Biochemist: The target is a DUF3850 domain-containing protein from Clostridium.

Target sequence: MKKHELKLLIKYFKDVEQGRKTFELRKNDRDFQVGDTLILKEYHPGDTDYKDGIYIPAHYTNNETVKKIVYILQGGQCGLEEGYVILGIQ

Starting nanobody: QVQLVESGGGLVQPRGSLRLSCAASGFILRFDYVSWYRQAPGKEREMVSTIDIFTGKKNYSDSVKGRFTISRDNAKNTVYLHMNSLKPEDTAVYYCNAVTESDDPWGQGTQVTVSS

Predicted complex (target, then binder):
């Protein structure tokens, strides 16, 4: 079983961690397989809250959540572009 | 693969206006954020404006607030930067960047030159 470290945008982190968001739409740029582990690392994209001439540059927050791939929907039809996948996660 | 292509740059006089376009080769609603950055010679790249593609929330650097407006046209898969009251300090290469969960593509840049 492989482990994949992936960026997870801060706006989605709690919903994924708490099991409300049970899927991940990703570029199929690594060999995802059912049973693989996702280490989802919280990422602040920066520049989304610019105040008083001060902004927070993009960075990882050091929070992470671990999920398992339980399903894979391959792209290439039905509005999902070729080269992308939807990963069902638990 | 997704590409971002900027256009609309050029030479303009002070207090002039330009509209920059950032056209996505694919579906723009696949991005979480689209941002404009700029880089003047010998300076670091700096944020100009950002839009959350889903909520429409906009953000601007203090140096452009009140003068520049970011907008989107989902039907054309394009994000715009409307630049008004241009100043010589706005002279830079302007880049469009998108943020997704998978990758963060950049455009090639478009030159904006504000003459004195």
């Amino acid at each position: 079983m492989k482990k994949h470290e992936l960026k997870l945008l801060i706006k989605y982190f709690k919903d994924v961690e708490q099991g409300r968001k049970t899927f991940e739409l990703r570029k199929n740029d690594r060999d995802f397989q059912v049973g693989d582990t996702l280490i989802l690392k919280e990422y602040h994209p920066g520049d989304t809250d610019y105040k008083d001439g001060i902004y927070i540059p993009a960075h990882y927050t050091n929070n992470e959540t671990v999920k398992k791939i339980v399903y894979i929907l391959q792209g290439g039809q039905c509005g999902l572009e070729e080269g992308y996948v939807i990963l069902g996660i638990q | 693969q997704v590409q971002l292509v900027e256009s609309g740059g050029g030479l303009v006089q002070p207090r002039g206006s330009l509209r920059l376009s950032c056209a996505a080769s694919g579906f723009i609603l696949r991005f979480d954020y689209v941002s404009w950055y700029r880089q003047a010679p010998g300076k670091e790249r700096e944020m100009v404006s950002t839009i959350d593609i889903f909520t429409g929330k906009k953000n601007y650097s203090d140096s452009v607030k009140g003068r520049f407006t970011i907008s989107r046209d989902n039907a054309k898969n394009t994000v715009y930067l409307h630049m008004n009251s241009l100043k010589p300090e706005d002279t830079a290469v302007y880049y469009c960047n998108a943020v997704t969960e998978s990758d963060d593509p950049w455009g090639q840049g478009t030159q904006v030159t504000v003459s004195s």

Structural biologist: Every structure and binding effect here is computed rather than measured.

Biochemist: Numbering each chain sequentially, the first design is N59S in the binder's CDR2, where asparagine grazes target D47, T48 and D49. What happens?

Structural biologist: It is predicted to be beneficial and becomes the baseline. The serine hydrogen-bonds to target D47, so its short hydroxyl side chain probably fits this loop better.

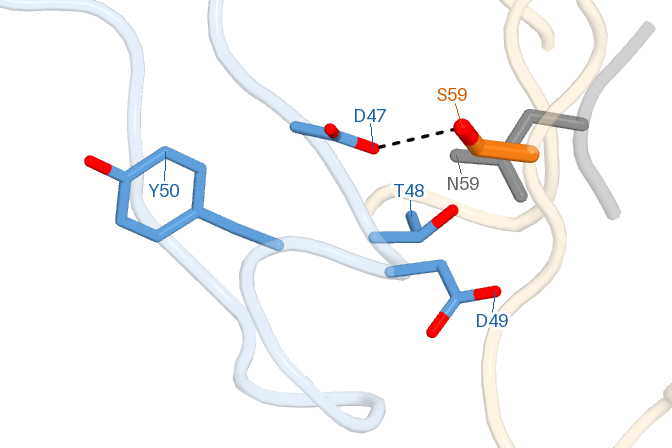
N59S beside target D47, T48, D49 and Y50, with the old side chain gray, the new one orange and target residues blue. The close-ups each come from a single predicted structure, whose polar contacts are dashed; the text follows the consensus of the predictions, so the two can differ.

Biochemist: What about D32L, F54M and S59D? In CDR1, D32 rests against target L9, K11 and Y12, with a salt bridge to K11 and a hydrogen bond to Y12. In CDR2, F54 brushes target K11 and Y12, and S59 bonds to D47.

Structural biologist: The combination is predicted to be strongly deleterious, so the baseline stays. No reliable complex emerges. Leucine cannot make aspartate's polar bonds, and binder D59 might repel target D47, but the effects cannot be separated.

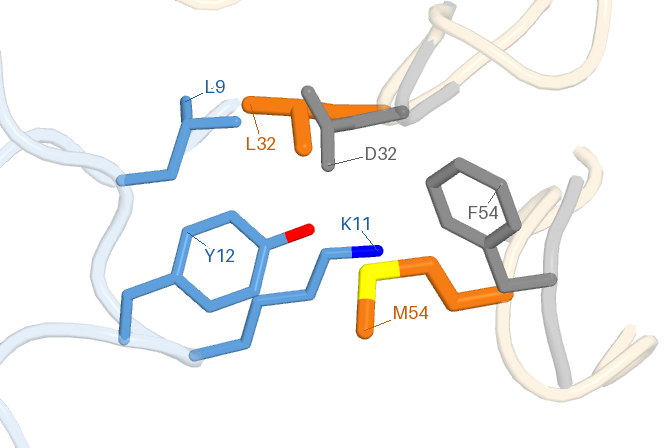
D32L and F54M overlaid on the baseline pose, near target L9, K11 and Y12.

Biochemist: Next come R30W, S59K and E101Y. Binder R30 pairs with target E81, and S59 with D47. In CDR3, E101 nestles among target L8, L9, Y12 and R26, close to the like-charged E24. It hydrogen-bonds to L9's backbone and holds R26 through both a salt bridge and its own backbone.

Structural biologist: These are predicted to be highly deleterious and are dropped. W30 lies against target L25 and K59 forms a salt bridge with D47, while Y101 contacts target R26 and K27 without glutamate's bonds. Binder D32 and S102 also lose contacts, suggesting that added bulk unsettles the interface.

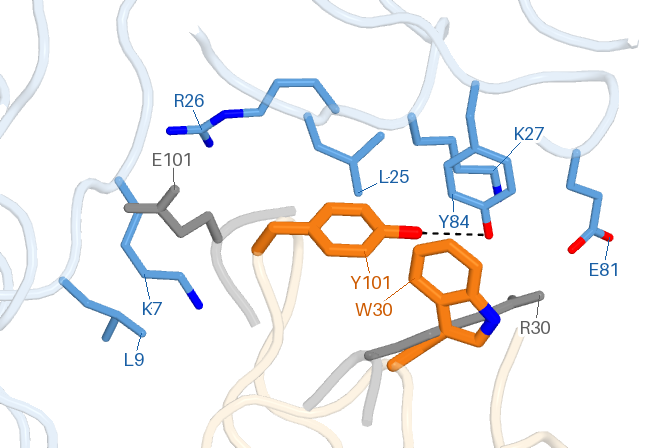
E101Y and R30W with target L9, L25, R26, K27, E81 and Y84.

Biochemist: And R30N alone, replacing the arginine that pairs with target E81?

Structural biologist: That is predicted to be neutral, and the baseline keeps arginine. Asparagine only skims target E81, so the salt bridge seems to contribute little.

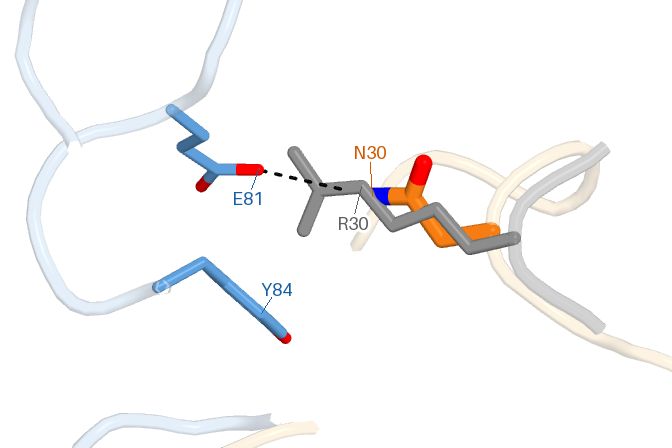
R30N near target E81 and Y84.

Biochemist: How do Y33T, T50S and S102N fare? Binder Y33 leans on target K11 and P45, T50 grazes D47, and S102 touches K27 and hydrogen-bonds to its backbone.

Structural biologist: A large deleterious effect is predicted, so none is kept. N102 preserves the contacts with target K27, but T33 and S50 make only glancing ones. Binder V99 and D104 gain packing against target Y43, while D32 loses its packing on target K11 and its hold on Y12. Perhaps the tyrosine ring helps seat its neighbor.

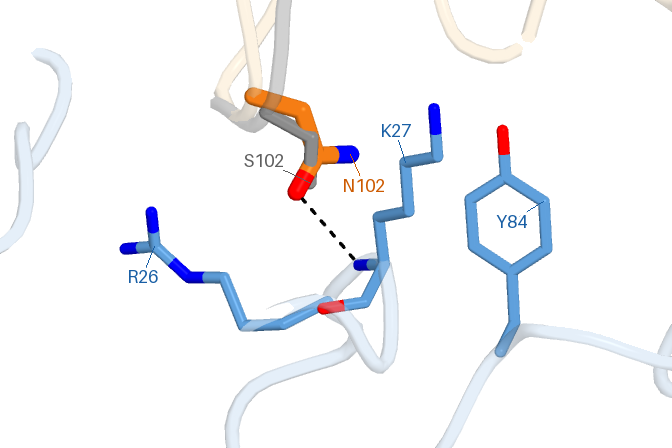
S102N beside target R26, K27 and Y84.

Biochemist: Now take S59H, V99L and S102A. Binder S59 bonds to target D47, V99 sits against P45, and S102 bonds to K27's backbone.

Structural biologist: This design is predicted to be strongly deleterious and is set aside. H59 bonds to target T48, L99 reaches Y43 as well as P45, and A102 meets L25, R26 and Y84. Binder Q1 and F27 gain contacts while R30 and M47 lose theirs. The binder appears to shift, possibly because alanine cannot make serine's hydrogen bond.

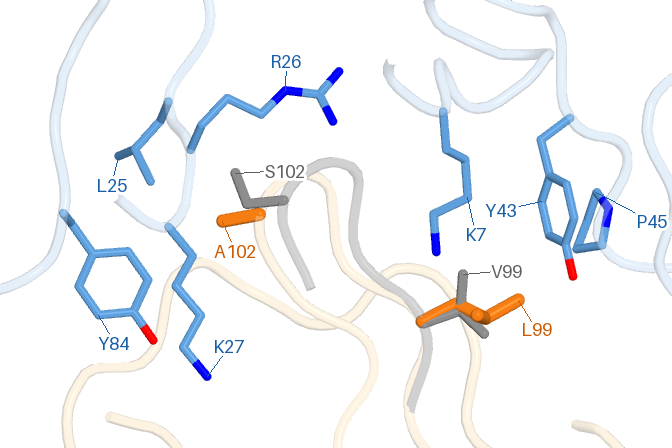
S102A and V99L near target L25, R26, K27, Y43, P45 and Y84, with the old binder overlaid on the new pose.

Biochemist: What of R30I, T100N and E101N? Binder R30 pairs with target E81, T100's backbone bonds to K7, and E101 forms its salt bridge with R26 near E24.

Structural biologist: Together they are predicted to be strongly beneficial, and all join the baseline. I30 just brushes target Y84, and N100 keeps the bond to K7. N101 retains glutamate's packing and hydrogen bonds without placing a charge beside target E24. The salt bridges from binder positions 30, 101 and 104 disappear, along with some packing by D32 and V99. A shorter residue at 101 may fit better, though no mutation can take sole credit.

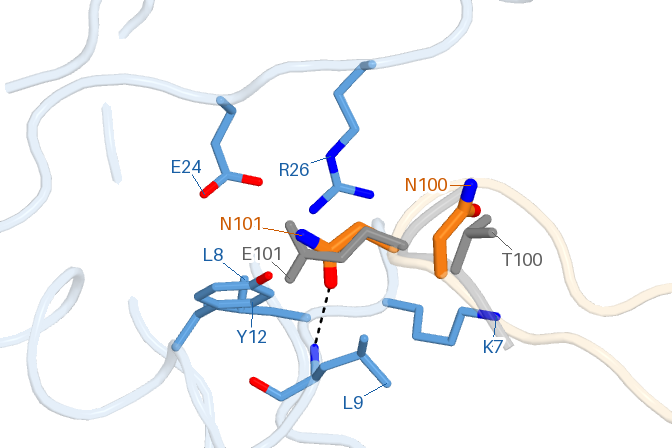
E101N and T100N among target K7, L8, L9, Y12, E24 and R26.

Biochemist: Then Y33D, N100F and D104W? Binder Y33 rests on target K11 and P45, N100's backbone bonds to K7, and D104 lightly contacts K7 and Y43.

Structural biologist: The prediction is severely deleterious, leaving the baseline unchanged. The binder cannot be placed with confidence, so lost tyrosine packing and crowding in CDR3 are only guesses.

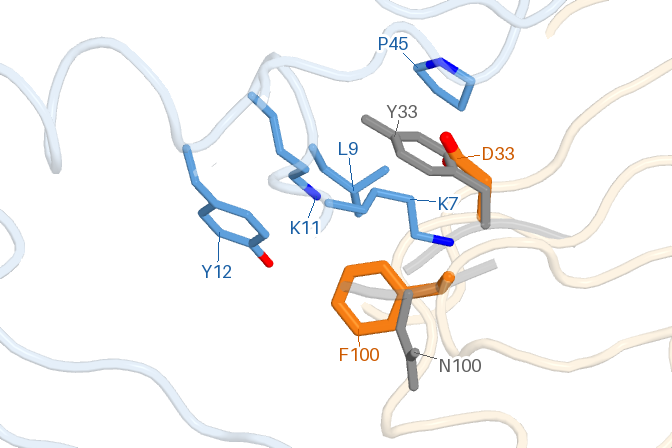
N100F and Y33D overlaid on the baseline pose, near target K7, K11 and P45.

Biochemist: Consider Y33L, D52E and V99W. Binder Y33 contacts target K11 and P45, D52 forms a salt bridge with K11, and V99 skims K7, L9, Y43 and P45.

Structural biologist: They are predicted to be highly deleterious and are discarded. There is no dependable arrangement to inspect. Tryptophan may be too large, or the other mutations may disturb the fit around target K11.

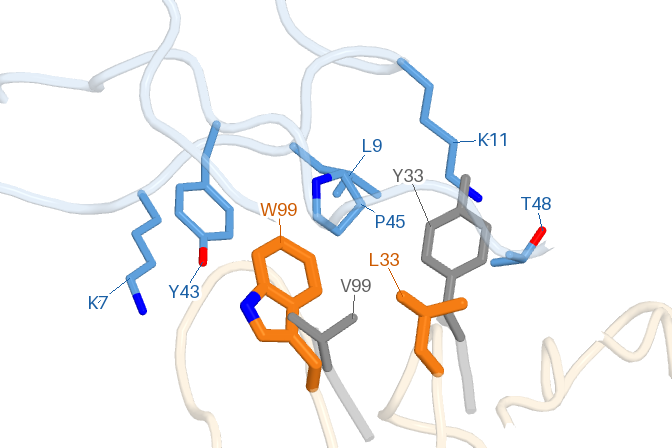
V99W and Y33L with target K7, L9, K11, Y43 and P45.

Biochemist: What does N101D do alone? The asparagine lies among target L8, L9, Y12 and R26, hydrogen-bonding to L9 and R26.

Structural biologist: It is predicted to be neutral, so asparagine stays. Aspartate keeps both bonds but loses packing on target L9, while binder D32 regains packing on K11. A negative charge near target E24 is tolerated, which suggests that length matters more here than neutrality.

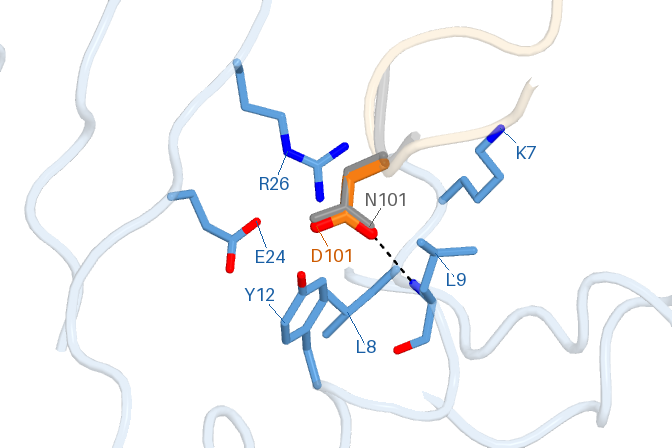
N101D among target L8, L9, Y12, E24 and R26.

Biochemist: How about L29S, K57T and V99I? Binder L29 and K57 have no consistent contacts, and V99 only grazes target K7, L9, Y43 and P45.

Structural biologist: A beneficial effect is predicted, and this becomes the baseline. I99 settles against target L9, Y43 and P45, although binder N101 loses its packing on L9. The extra methyl group plausibly fills out this hydrophobic patch, but the other mutations could contribute indirectly.

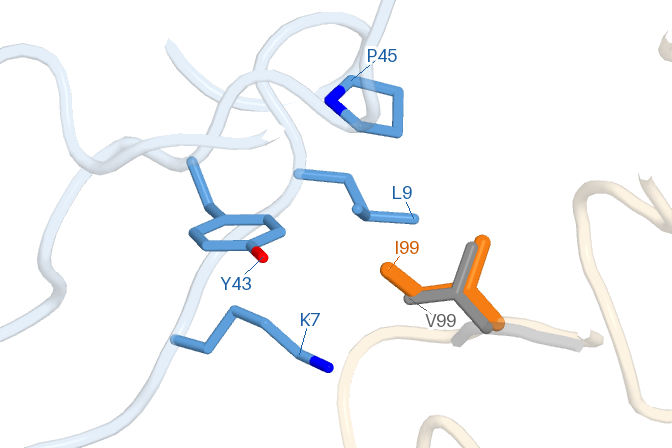
V99I beside target K7, L9, Y43 and P45.

Biochemist: Next are D52N, F54H and S102Y. Binder D52 pairs with target K11, F54 brushes K11 and Y12, and S102 bonds to K27's backbone.

Structural biologist: This set is predicted to be strongly deleterious and is not adopted. Its placement is uncertain. Removing a charge partner for target K11 could hurt, as could putting a large ring where serine sits.

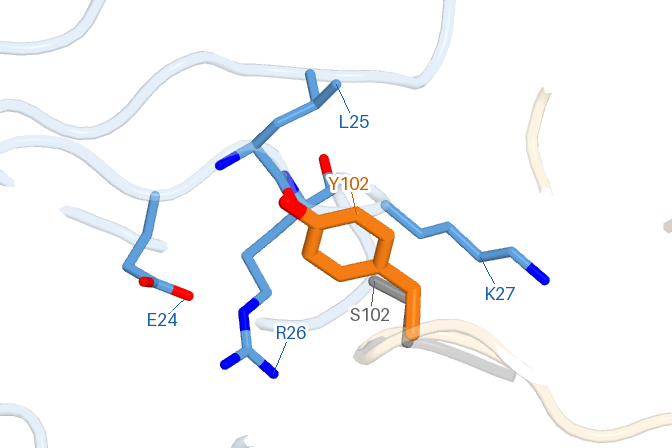
S102Y overlaid on the baseline pose, near target E24, L25, R26 and K27.

Biochemist: And N101R? Asparagine now touches target L8, Y12 and R26, with hydrogen bonds to L9 and R26.

Structural biologist: That single mutation is predicted to be severely deleterious, so the baseline holds. Arginine gains a salt bridge to target E24 and a hydrogen bond to Y12, but loses the bond to L9's backbone and approaches the positive K21. The new pairing apparently cannot replace the fit of a short hydrogen-bond acceptor.

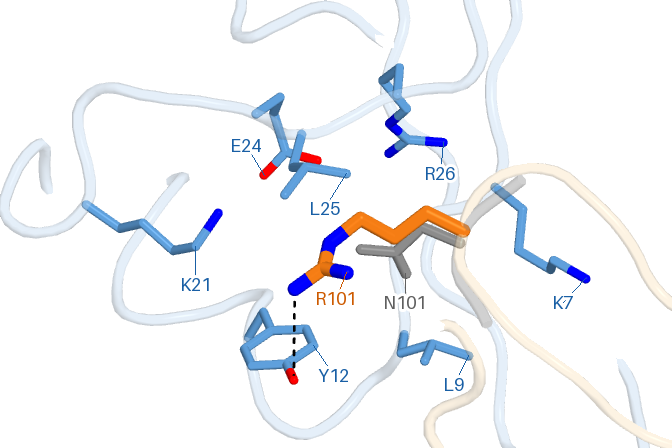
N101R with target L9, Y12, K21, E24 and R26.

Biochemist: What follows from F54I, S59V and N100R? Binder F54 skims target K11 and Y12, S59 now hydrogen-bonds to T48, and N100's backbone bonds to K7.

Structural biologist: They are predicted to be highly deleterious, and none carries forward. Without a trustworthy complex, I can only suggest the loss of serine's hydroxyl or repulsion between arginine and target K7.

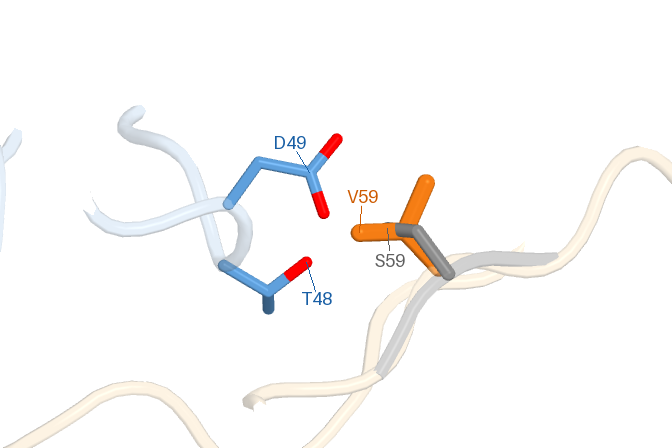
S59V overlaid on the baseline pose, beside target T48 and D49.

Biochemist: Take D32E, Y33S and N100D. Binder D32 engages target L9, K11 and Y12, Y33 leans on K11 and P45, and N100 bonds to K7.

Structural biologist: The predicted effect is large and deleterious, so the baseline remains. No convincing binding mode appears. Glutamate keeps the charge but may overreach, and serine probably cannot replace a ring's packing.

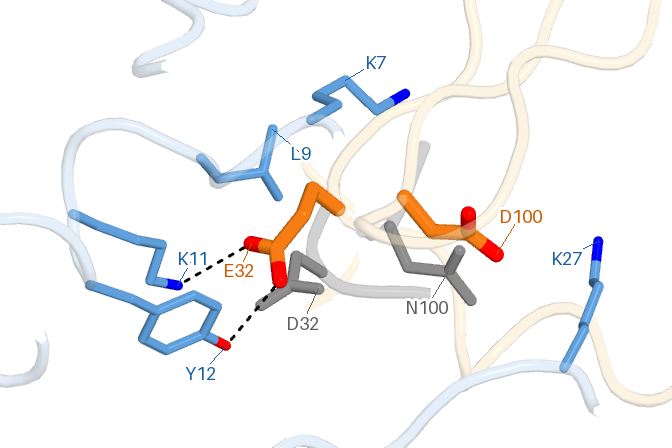
D32E and N100D near target K7, L9, K11, Y12 and K27.

Biochemist: What about Y33E, N100L and S102D? Binder Y33 rests on target K11 and P45, while N100 and S102 bond to target K7 and K27, respectively.

Structural biologist: This design is predicted to be strongly deleterious and is dropped. Its contacts cannot be assigned reliably. Adding acids near target lysines seems insufficient, perhaps because the tyrosine's packing is lost.

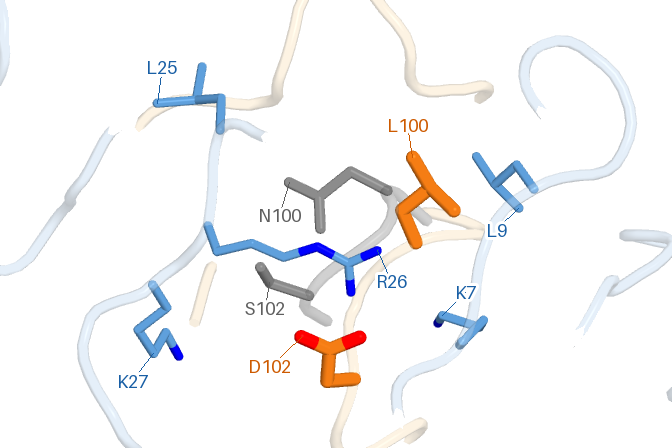
S102D and N100L overlaid on the baseline pose, near target K7, L9, R26 and K27.

Biochemist: And D32W alone? The aspartate lies against target L9 and Y12, pairs with K11 and hydrogen-bonds to Y12.

Structural biologist: It is predicted to be highly deleterious, so aspartate stays. Tryptophan still touches target L9 and Y12 but makes neither polar bond, suggesting that packing alone is not enough here.

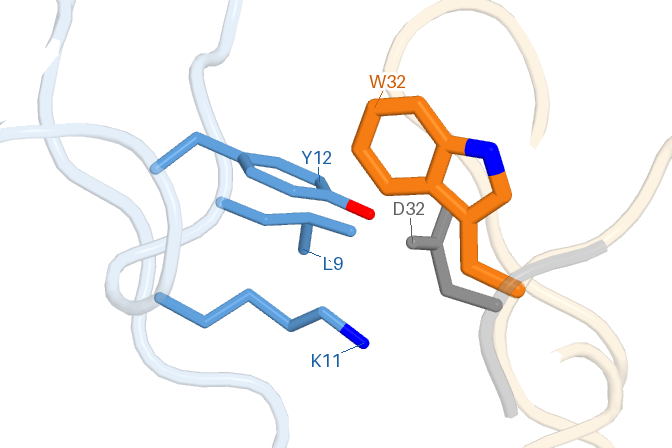
D32W beside target L9, K11 and Y12.

Biochemist: Which design is best overall?

Structural biologist: The one carrying L29S, R30I, K57T, N59S, V99I, T100N and E101N. Together these are predicted to be strongly beneficial relative to the start, with a confidently modelled interface.

Final sequence: QVQLVESGGGLVQPRGSLRLSCAASGFISIFDYVSWYRQAPGKEREMVSTIDIFTGTKSYSDSVKGRFTISRDNAKNTVYLHMNSLKPEDTAVYYCNAINNSDDPWGQGTQVTVSS

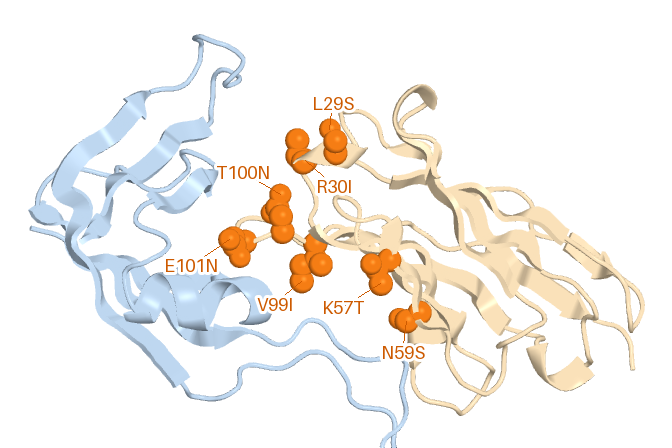
The final complex, with the target pale blue, the binder pale orange and side chains that differ from the start as orange spheres.

Biochemist: So what does this target want from a binder?

Structural biologist: The predictions favor surrounding target K11 with binder D32 and D52 for charge pairing and Y33 for packing. The evidence is clearest for D32, since the other two change only in combinations.

In CDR3, they favor a medium hydrophobic residue at 99 against target L9, Y43 and P45, and a short acceptor, asparagine or aspartate, at 101 for L9's backbone. Binder position 100 holds target K7 through its backbone, while S102 and D103 hold K27. A small hydroxyl at binder 59 suits the target loop around T48, supported by framework E46, M47, Y60 and S61. The salt bridge from binder 30 appears dispensable.

The predictions disfavor tryptophan at 32, arginine at 101, and combinations that replace Y33, D52 or S102. Compact side chains that preserve the hydrogen bonds generally fare better than added bulk or new salt bridges.